Nanobody recognition of a bacterial DUF3253 domain-containing protein

The target was a bacterial DUF3253 domain-containing protein, with this sequence: MRLMKQDNDEIEKEEDPVILYIMNAVERGASVHPRDIAIEIADDRAKENSPKDAWRKYLIAVKQQAKNLARQGRISILRRGVPIDPNKMKGLVKLSLPVEGAPTGRRENDDEEA

The starting binder was a 124-residue nanobody: EVQLVESGGGLVQPGGSLRLSCAASRFTFRVRFMYWVRQAPGKGLEWVSEISAISGTTKYPDSVKGRFTISRDNAKNTLYLQMNSLRPEDTAVYYCAAEVVVRRGGRYRYRLRRGQGTLVTVSS

Predicted starting complex, target first:
Amino acid sequence: MRLMKQDNDEIEKEEDPVILYIMNAVERGASVHPRDIAIEIADDRAKENSPKDAWRKYLIAVKQQAKNLARQGRISILRRGVPIDPNKMKGLVKLSLPVEGAPTGRRENDDEEA
Amino acid sequence: EVQLVESGGGLVQPGGSLRLSCAASRFTFRVRFMYWVRQAPGKGLEWVSEISAISGTTKYPDSVKGRFTISRDNAKNTLYLQMNSLRPEDTAVYYCAAEVVVRRGGRYRYRLRRGQGTLVTVSS
């Protein structure tokens, strides 16, 4: 990560903005639907003539970044309130701050990746 | 609001060692990237160390690499900086800092939130 020198407290990060939306959303509440995050992104980028379903194109990106963040232990992916392996993410899920003991799908070595 | 309180600064001779501590509260410490930054007299802020959230991956600029070690204890919400082989040019106010996301003008931006700092003076 790069820091802006000479600037007071501002950091400039080369990170996917979708991550910022996810992290902010999970810090606001107990858990959040990926769809709600995608809607927030779409609303921020909306133009006067944007489609009502514009959020759908952001949903794929939100789900991919949620998997990456959960594998890093920065969030948990929940199904019916129970943390699940991010590599096995399917169906309706919610995102939350990390739950202790949640599976991350990240291995101590590469042999566990299959 | 994030709260960070640094301690452990002081006067130390060149070649000496010092360990800084930072007590963190009012945020979820274990999920935040944490940093040490410093400000030498008359200079701007300089990045000194970074530690990632749960994985604990560390990064250092060449000026301190091999001499400084950042660490964290997530159970105690505490960040540490071990400084060895100190030099006069390491003299600065050292700040513990947390990466935060803020909303400004309809956009999210990263900000660095820091404490009040602890003074390290390296002098004969």
């Amino acid at each position: 990560m790069r820091l802006m020198k000479q600037d007071n407290d501002e950091i400039e990060k080369e990170e996917d903005p979708v991550i910022l939306y996810i992290m902010n959303a999970v810090e606001r509440g107990a858990s959040v639907h990926p769809r709600d995050i995608a809607i927030e992104i779409a609303d921020d980028r909306a133009k006067e003539n944007s489609p009502k379903d514009a959020w759908r194109k952001y949903l794929i990106a939100v789900k991919q970044q949620a998997k990456n963040l959960a594998r890093q232990g920065r969030i948990s992916i929940l199904r019916r309130g129970v943390p699940i392996d991010p590599n096995k993410m399917k169906g309706l899920v919610k995102l939350s701050l990390p739950v202790e003991g949640a599976p991350t799908g990240r291995r101590e070595n590469d042999d566990e990746e299959a | 609001e994030v709260q960070l309180v640094e301690s452990g600064g002081g006067l130390v001779q060149p070649g000496g060692s010092l360990r800084l501590s930072c007590a963190a509260s009012r945020f979820t410490f274990r999920v935040r990237f944490m940093y040490w930054v410093r400000q030498a007299p008359g200079k701007g802020l300089e990045w000194v160390s970074e530690i990632s959230a749960i994985s604990g991956t560390t990064k250092y600029p060449d000026s301190v690499k091999g001499r400084f070690t950042i660490s964290r204890d997530n159970a105690k919400n505490t960040l540490y900086l071990q400084m060895n082989s100190l030099r006069p040019e390491d003299t600065a106010v050292y700040y513990c800092a947390a990466e935060v996301v803020v909303r400004r003008g309809g956009r999210y931006r990263y900000r660095l939130r820091r404490g009040q700092g602890t003074l390290v003076t390296v002098s004969s």

The target site combined a strand, running through Glu10, Ile11, Glu12 and Lys13, with a helical surface bearing Leu20, Tyr21, Asn24, Glu27 and Asp44, and with neighbouring loops. Residues are numbered sequentially along each chain, without an antibody numbering scheme. All structures and changes in binding were computed, and none was checked by experiment. Each mutant was made from the current lead and compared with it. The first lead was the starting nanobody, whose placement on the target was uncertain.

1. The predicted affinity conferred by mutating phenylalanine 33 to glutamate, in CDR1, roughly equalled that of the current lead. Neither version could be placed reliably, so no contact explained why an acid could stand in for an aromatic ring. The mutation was not kept.

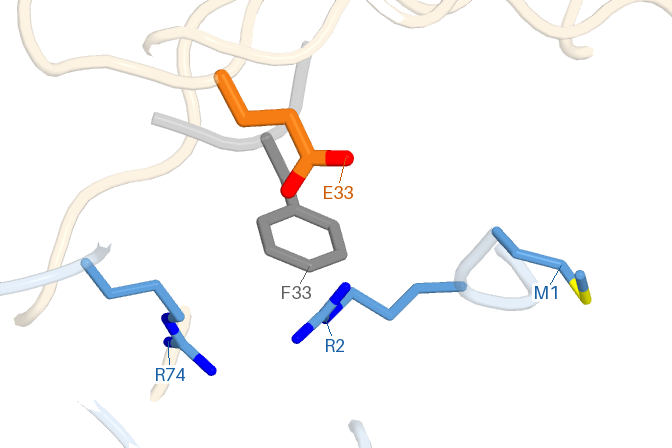
Phenylalanine 33 (gray) to glutamate (orange), with target residues Met1, Arg2 and Arg74 in blue. Each close-up shows one of several predicted models, with close polar atoms joined by dashes; the text counts only contacts that most of the models share.

2. In the mutant combining arginine 30 to tryptophan with phenylalanine 33 to aspartate, the modelled interaction was weakened. The pair made CDR1 more negative and relocated its aromatic bulk, but the binding geometry remained unresolved and neither mutation could be singled out.

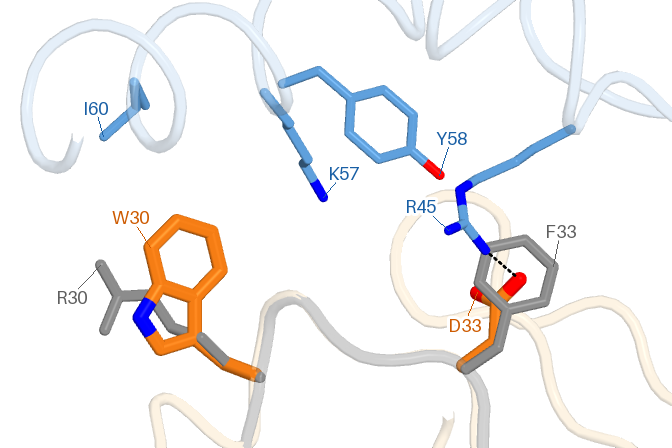
Arginine 30 to tryptophan and phenylalanine 33 to aspartate, superposed in the new pose, with target Arg45, Lys57, Tyr58 and Ile60.

3. According to the prediction, the mutant with lysine 59 to leucine in CDR2 and tyrosine 110 to lysine in CDR3 bound worse than the current lead. A positive charge had in effect moved between loops, with no dependable structure to show what it met.

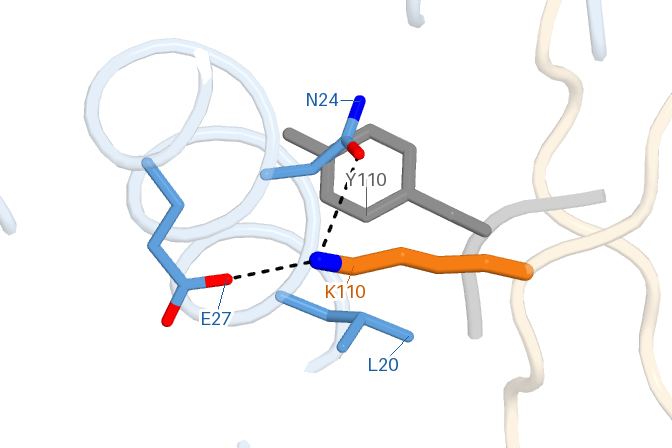
Tyrosine 110 to lysine, superposed in the new pose, with target Leu20, Asn24 and Glu27.

4. By the model's reckoning, arginine 30 to tyrosine in CDR1 with glutamate 99 to leucine in CDR3 made a weaker binder than the current lead. Both mutations removed a charge, but the partners of those charges, if any, could not be identified.

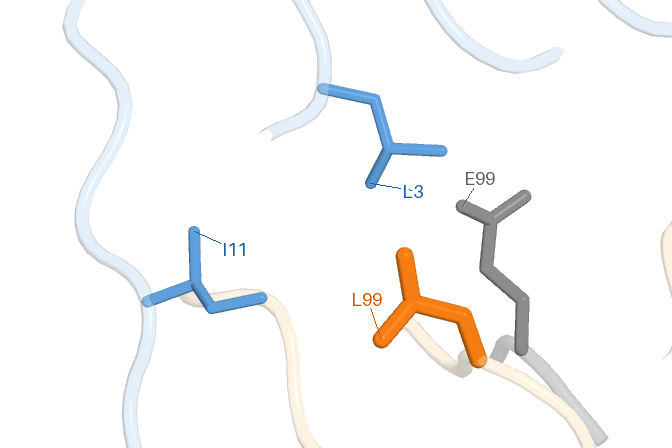
Glutamate 99 to leucine, superposed in the new pose, with target Leu3 and Ile11.

5. Upon mutation of alanine 53 to aspartate in CDR2 and arginine 103 to lysine in CDR3, the complex was predicted to form less readily. One mutation added an acid and the other conserved a positive charge. With the nanobody's orientation still in doubt, the loss went unexplained.

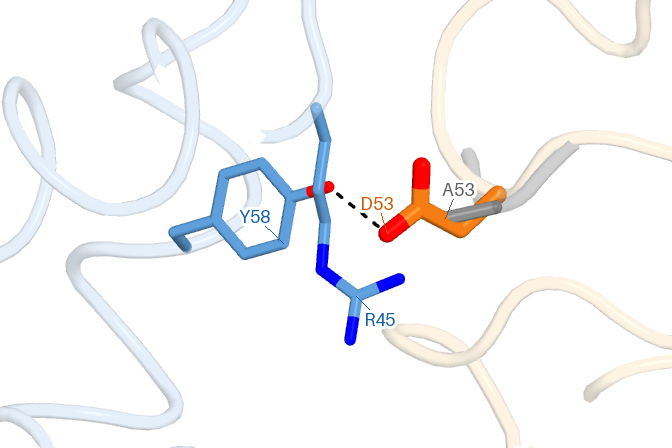
Alanine 53 to aspartate, superposed in the new pose, with target Arg45 and Tyr58.

6. The computed affinity conferred by arginine 30 to glutamate with valine 31 to tryptophan trailed that of the current lead. CDR1 received a charge reversal beside a much larger side chain, and again there were no trustworthy contacts to interpret.

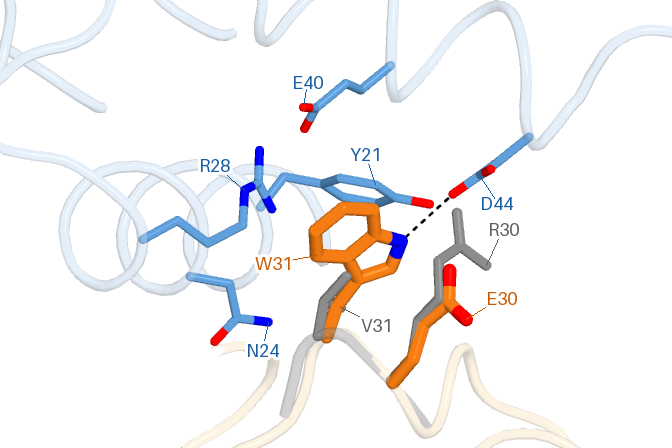
Arginine 30 to glutamate and valine 31 to tryptophan, superposed in the new pose, with target Tyr21, Asn24, Arg28, Glu40 and Asp44.

7. In the mutant carrying phenylalanine 33 to aspartate alone, the predicted interaction was weakened. This CDR1 mutation might therefore have accounted for the loss in mutant 2. Because glutamate had been tolerated here, charge alone seemed an insufficient cause, although the uncertain structure offered no other.

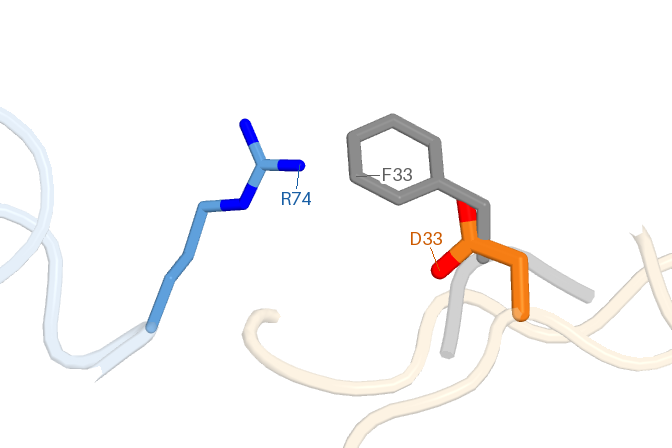
Phenylalanine 33 to aspartate, with target Arg74.

8. According to the prediction, the tyrosine 110 to leucine mutant bound far better than the current lead. The nanobody now took up a defined position, in which CDR3 residue Leu110 hydrogen-bonded main chain to main chain with target Lys13 and rested against target Lys13 and Leu20. Leucine probably suited the nonpolar surface formed by Leu20 and the lysine's hydrocarbon stem, letting the backbones meet. This mutant became the lead.

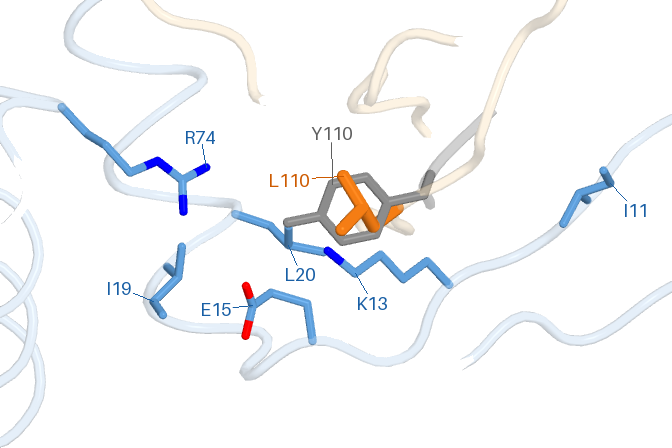
Tyrosine 110 to leucine, with target Ile11, Lys13, Glu15 and Leu20.

9. By the model's reckoning, the tyrosine 108 to leucine mutant was a stronger binder than the current lead. The CDR3 tyrosine had lain against target Leu20, Tyr21 and Asn24, hydrogen-bonding to Asn24 and Glu40. Leucine kept the packing and traded those bonds for one between its backbone and target Tyr21. Binder Val101, Arg103 and Arg107 gained contacts with target Asn24, Glu40 and Arg45, respectively, while binder Arg109 lost its salt bridge to target Glu12. The smaller side chain may have let the loop settle against the helical surface, and it was carried forward.

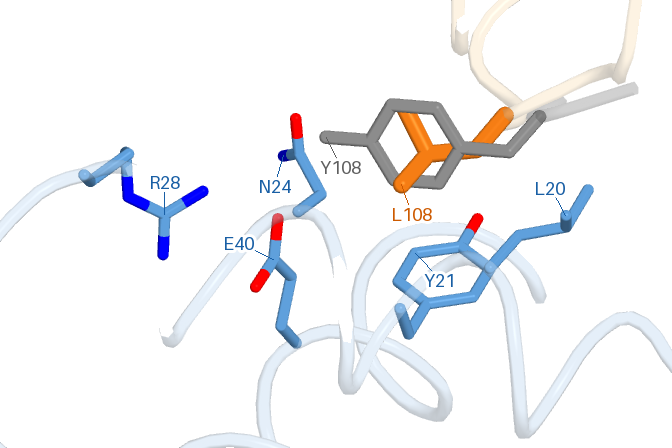
Tyrosine 108 to leucine, with target Leu20, Tyr21, Asn24 and Glu40.

10. Upon mutation of glutamate 99 to arginine in CDR3, the complex was expected to form less readily. The glutamate had made a salt bridge with target Lys13, whereas arginine only grazed target Ile11 and Ala114. The nanobody shifted and gained packing elsewhere, but its losses included the hydrogen bond from its Tyr35 to target Lys13. That lysine apparently favored an acidic partner.

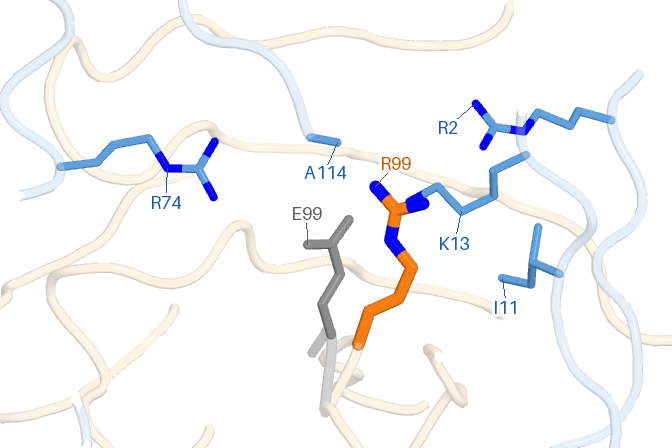
Glutamate 99 to arginine, with target Ile11, Lys13 and Ala114.

11. The predicted affinity conferred by isoleucine 54 to glycine with arginine 111 to leucine exceeded that of the current lead. In CDR2, glycine gave up the isoleucine's contact with target Gly73. In CDR3, position 111 exchanged a salt bridge to target Glu10 for packing against target Glu12, and binder Arg109 regained its salt bridge to Glu12. That rearrangement may have helped, but neither mutation was tested alone. Both passed into the lead.

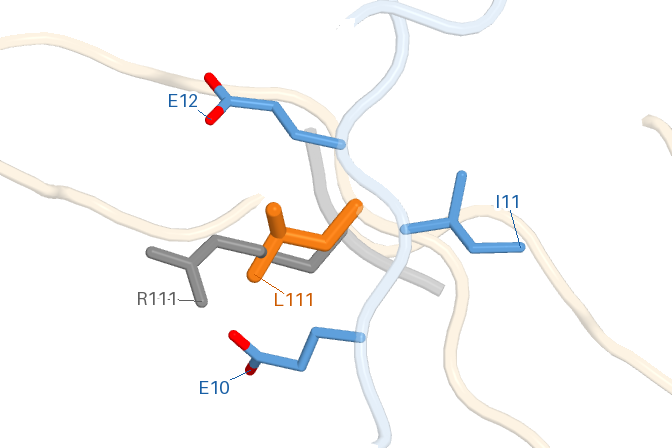
Arginine 111 to leucine, with target Glu10, Ile11 and Glu12.

12. In the glycine 54 to serine mutant, the modelled interaction was essentially preserved. Glycine had made no lasting contact, and serine merely brushed target Gln72. Framework residues Leu45 and Trp47 lost packing with target Gln6 and Met1 at no evident cost. Position 54 seemed to accept either small residue, and the lead kept glycine.

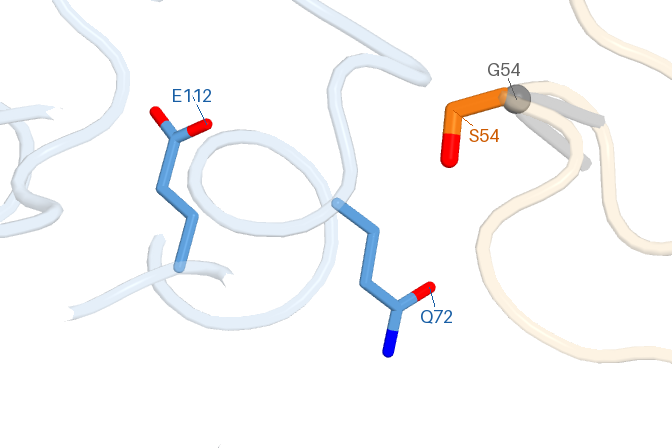
Glycine 54 to serine, with target Gln72 and Glu112.

13. According to the prediction, the leucine 108 to tryptophan mutant bound worse than the current lead. Tryptophan still covered target Leu20, Tyr21 and Asn24 and added a hydrogen bond to target Glu40. However, the backbone bond to Tyr21 disappeared, as did the contact of binder Val101 with Asn24. The resemblance to the earlier tyrosine suggested that a large ring here kept the loop from seating well.

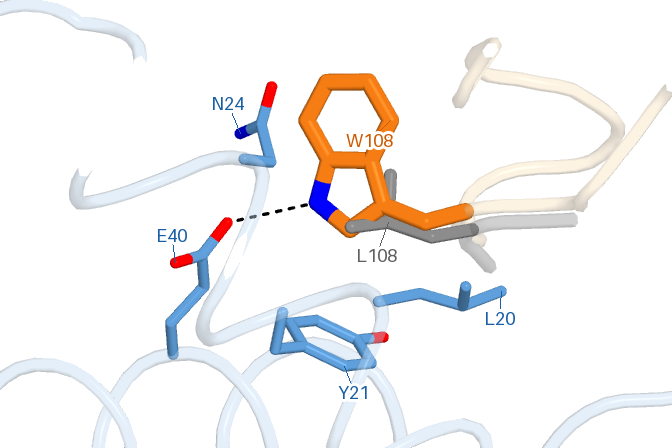
Leucine 108 to tryptophan, with target Leu20, Tyr21, Asn24 and Glu40.

14. By the model's reckoning, arginine 109 to phenylalanine with leucine 112 to histidine, both in CDR3, made a far weaker binder than the current lead. Arg109 had formed a salt bridge with target Glu12, and Leu112 had held target Ile11 by packing and a backbone hydrogen bond. Their replacements made only glancing contact with target Leu20 and Asp9, and the nanobody moved. Losing these holds on the strand probably caused the decline, though each mutation's share was unknown.

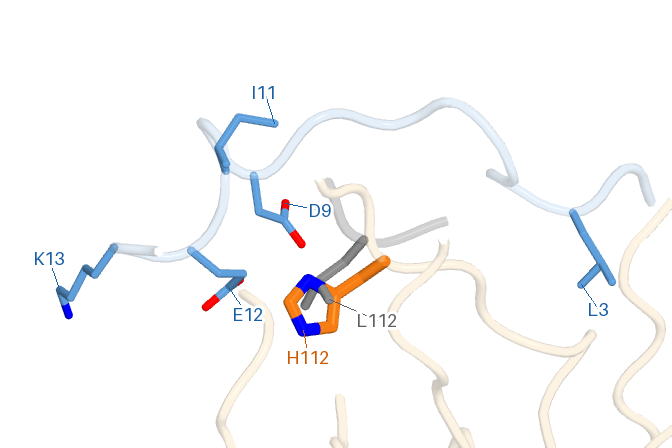
Leucine 112 to histidine, with target Asp9, Ile11 and Glu12.

15. Upon mutation of leucine 110 to histidine, the complex was predicted to form far less readily. Histidine retained the backbone bond to target Lys13 and the packing with Lys13 and Leu20, and it hydrogen-bonded to target Glu15, where leucine had simply packed. Binder Glu99 also came close to Glu15. Repulsion between those acids, and the cost of burying a polar ring, plausibly outweighed the new bond.

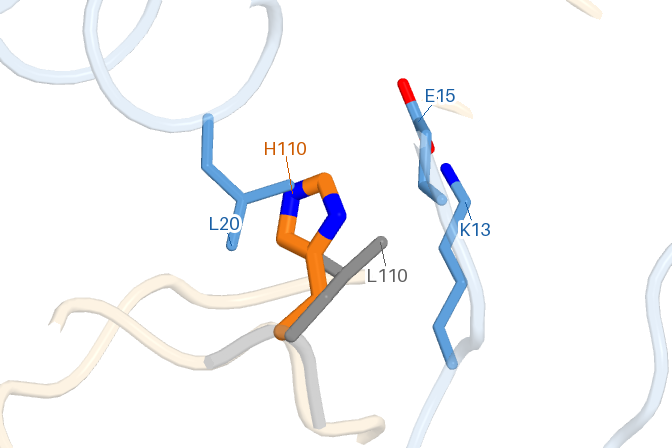
Leucine 110 to histidine, with target Lys13, Glu15 and Leu20.

16. The computed affinity conferred by serine 55 to glutamine with leucine 110 to isoleucine fell far below that of the current lead. Position 55, in CDR2, had no stable target contact in either form. Isoleucine kept the leucine's contacts with target Lys13 and Leu20 but no longer lay against target Glu15. Branching nearer the backbone may have spoiled the fit, although an effect of the glutamine could not be excluded.

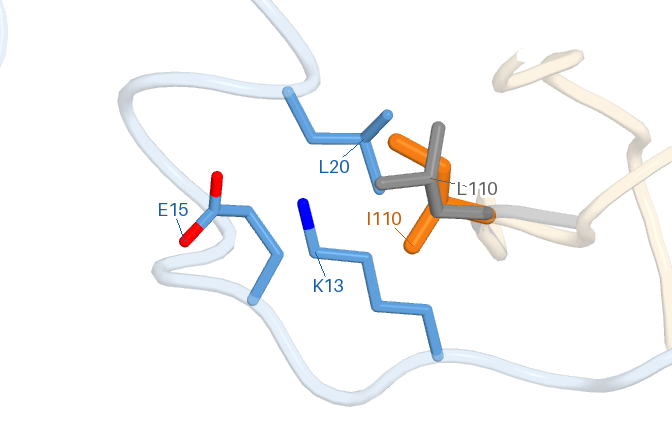
Leucine 110 to isoleucine, with target Lys13, Glu15 and Leu20.

17. In the mutant combining leucine 110 to tyrosine with leucine 111 to lysine, the predicted interaction was weakened. Tyrosine still touched target Lys13 and Leu20 but lost the backbone bond to Lys13 and the contact with target Glu15. Lysine leaned on target Glu10 instead of Glu12, and binder Tyr35 and Arg109 lost their polar links to target Lys13 and Glu12. Together the mutations appeared to loosen the pairing with the strand.

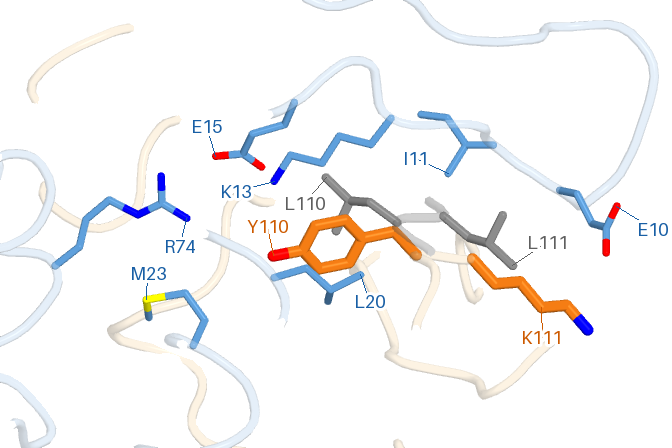
Leucine 110 to tyrosine and leucine 111 to lysine, with target Glu10, Lys13, Glu15 and Leu20.

18. According to the prediction, the arginine 103 to lysine mutant bound much as the current lead did. Either CDR3 side chain formed a salt bridge with target Asp44, suggesting that a positive charge sufficed. Binder Leu108 lost its backbone bond to target Tyr21 and its contact with target Asn24 without a clear penalty, so those contacts did not appear essential. The lead retained arginine.

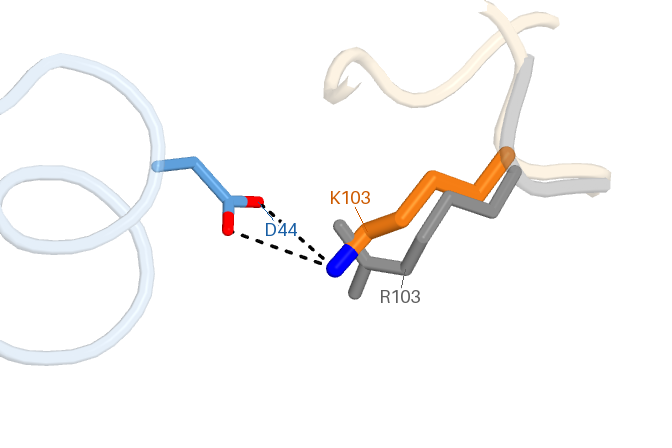
Arginine 103 to lysine, with target Asp44.

19. By the model's reckoning, the arginine 109 to tryptophan mutant was a far weaker binder than the current lead. Tryptophan lay against target Glu12 but could not replace the salt bridge, and binder Val31 lost contact with target Glu27. This single mutation supported the inference that position 109 needed to complement the acid's charge.

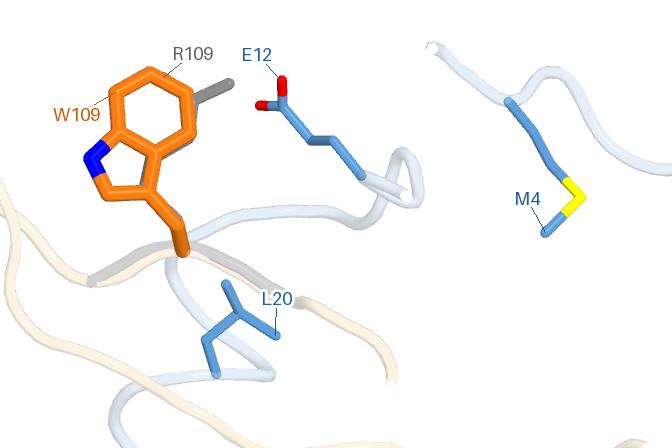
Arginine 109 to tryptophan, with target Met4, Glu12 and Leu20.

The best design overall was mutant 11: EVQLVESGGGLVQPGGSLRLSCAASRFTFRVRFMYWVRQAPGKGLEWVSEISAGSGTTKYPDSVKGRFTISRDNAKNTLYLQMNSLRPEDTAVYYCAAEVVVRRGGRLRLLLRRGQGTLVTVSS

It carried isoleucine 54 to glycine, tyrosine 108 to leucine, tyrosine 110 to leucine and arginine 111 to leucine. It was predicted to bind far better than the starting nanobody, through an interface modelled with moderate confidence.

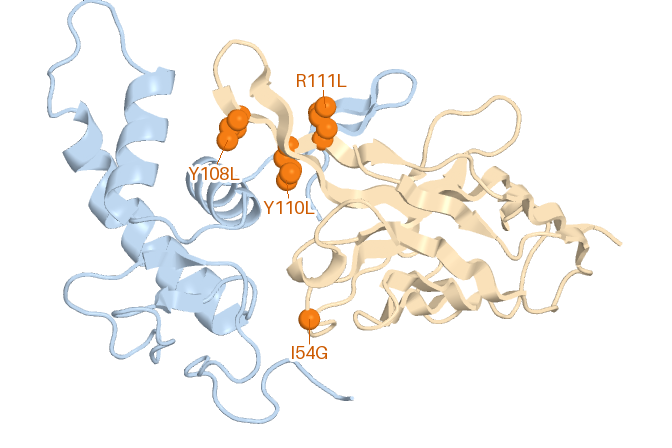
The final complex, with the target pale blue, the binder pale orange and the side chains that differ from the start as orange spheres.

The predictions favored a binder whose CDR3 ran alongside the target strand, with Leu110 and Leu112 bonded through their backbones to target Lys13 and Ile11. Leucine was the preferred side chain at 110, against target Lys13, Glu15 and Leu20, and at 108, against target Leu20, Tyr21 and Asn24. Leucine at 111 and glycine at 54 were favored as a pair, with serine also accepted at 54. Around this core the model preferred complementary charges: glutamate at 99 for target Lys13, arginine at 109 for target Glu12, and arginine or lysine at 103 for target Asp44. It disfavored aromatic rings at 108, 109 and 110 and a charge reversal at 99, while isoleucine at 110 and histidine at 112 were suspect on the evidence of double mutants only. At 108 and 110, a leucine that fitted appeared to be worth more than an added side-chain hydrogen bond.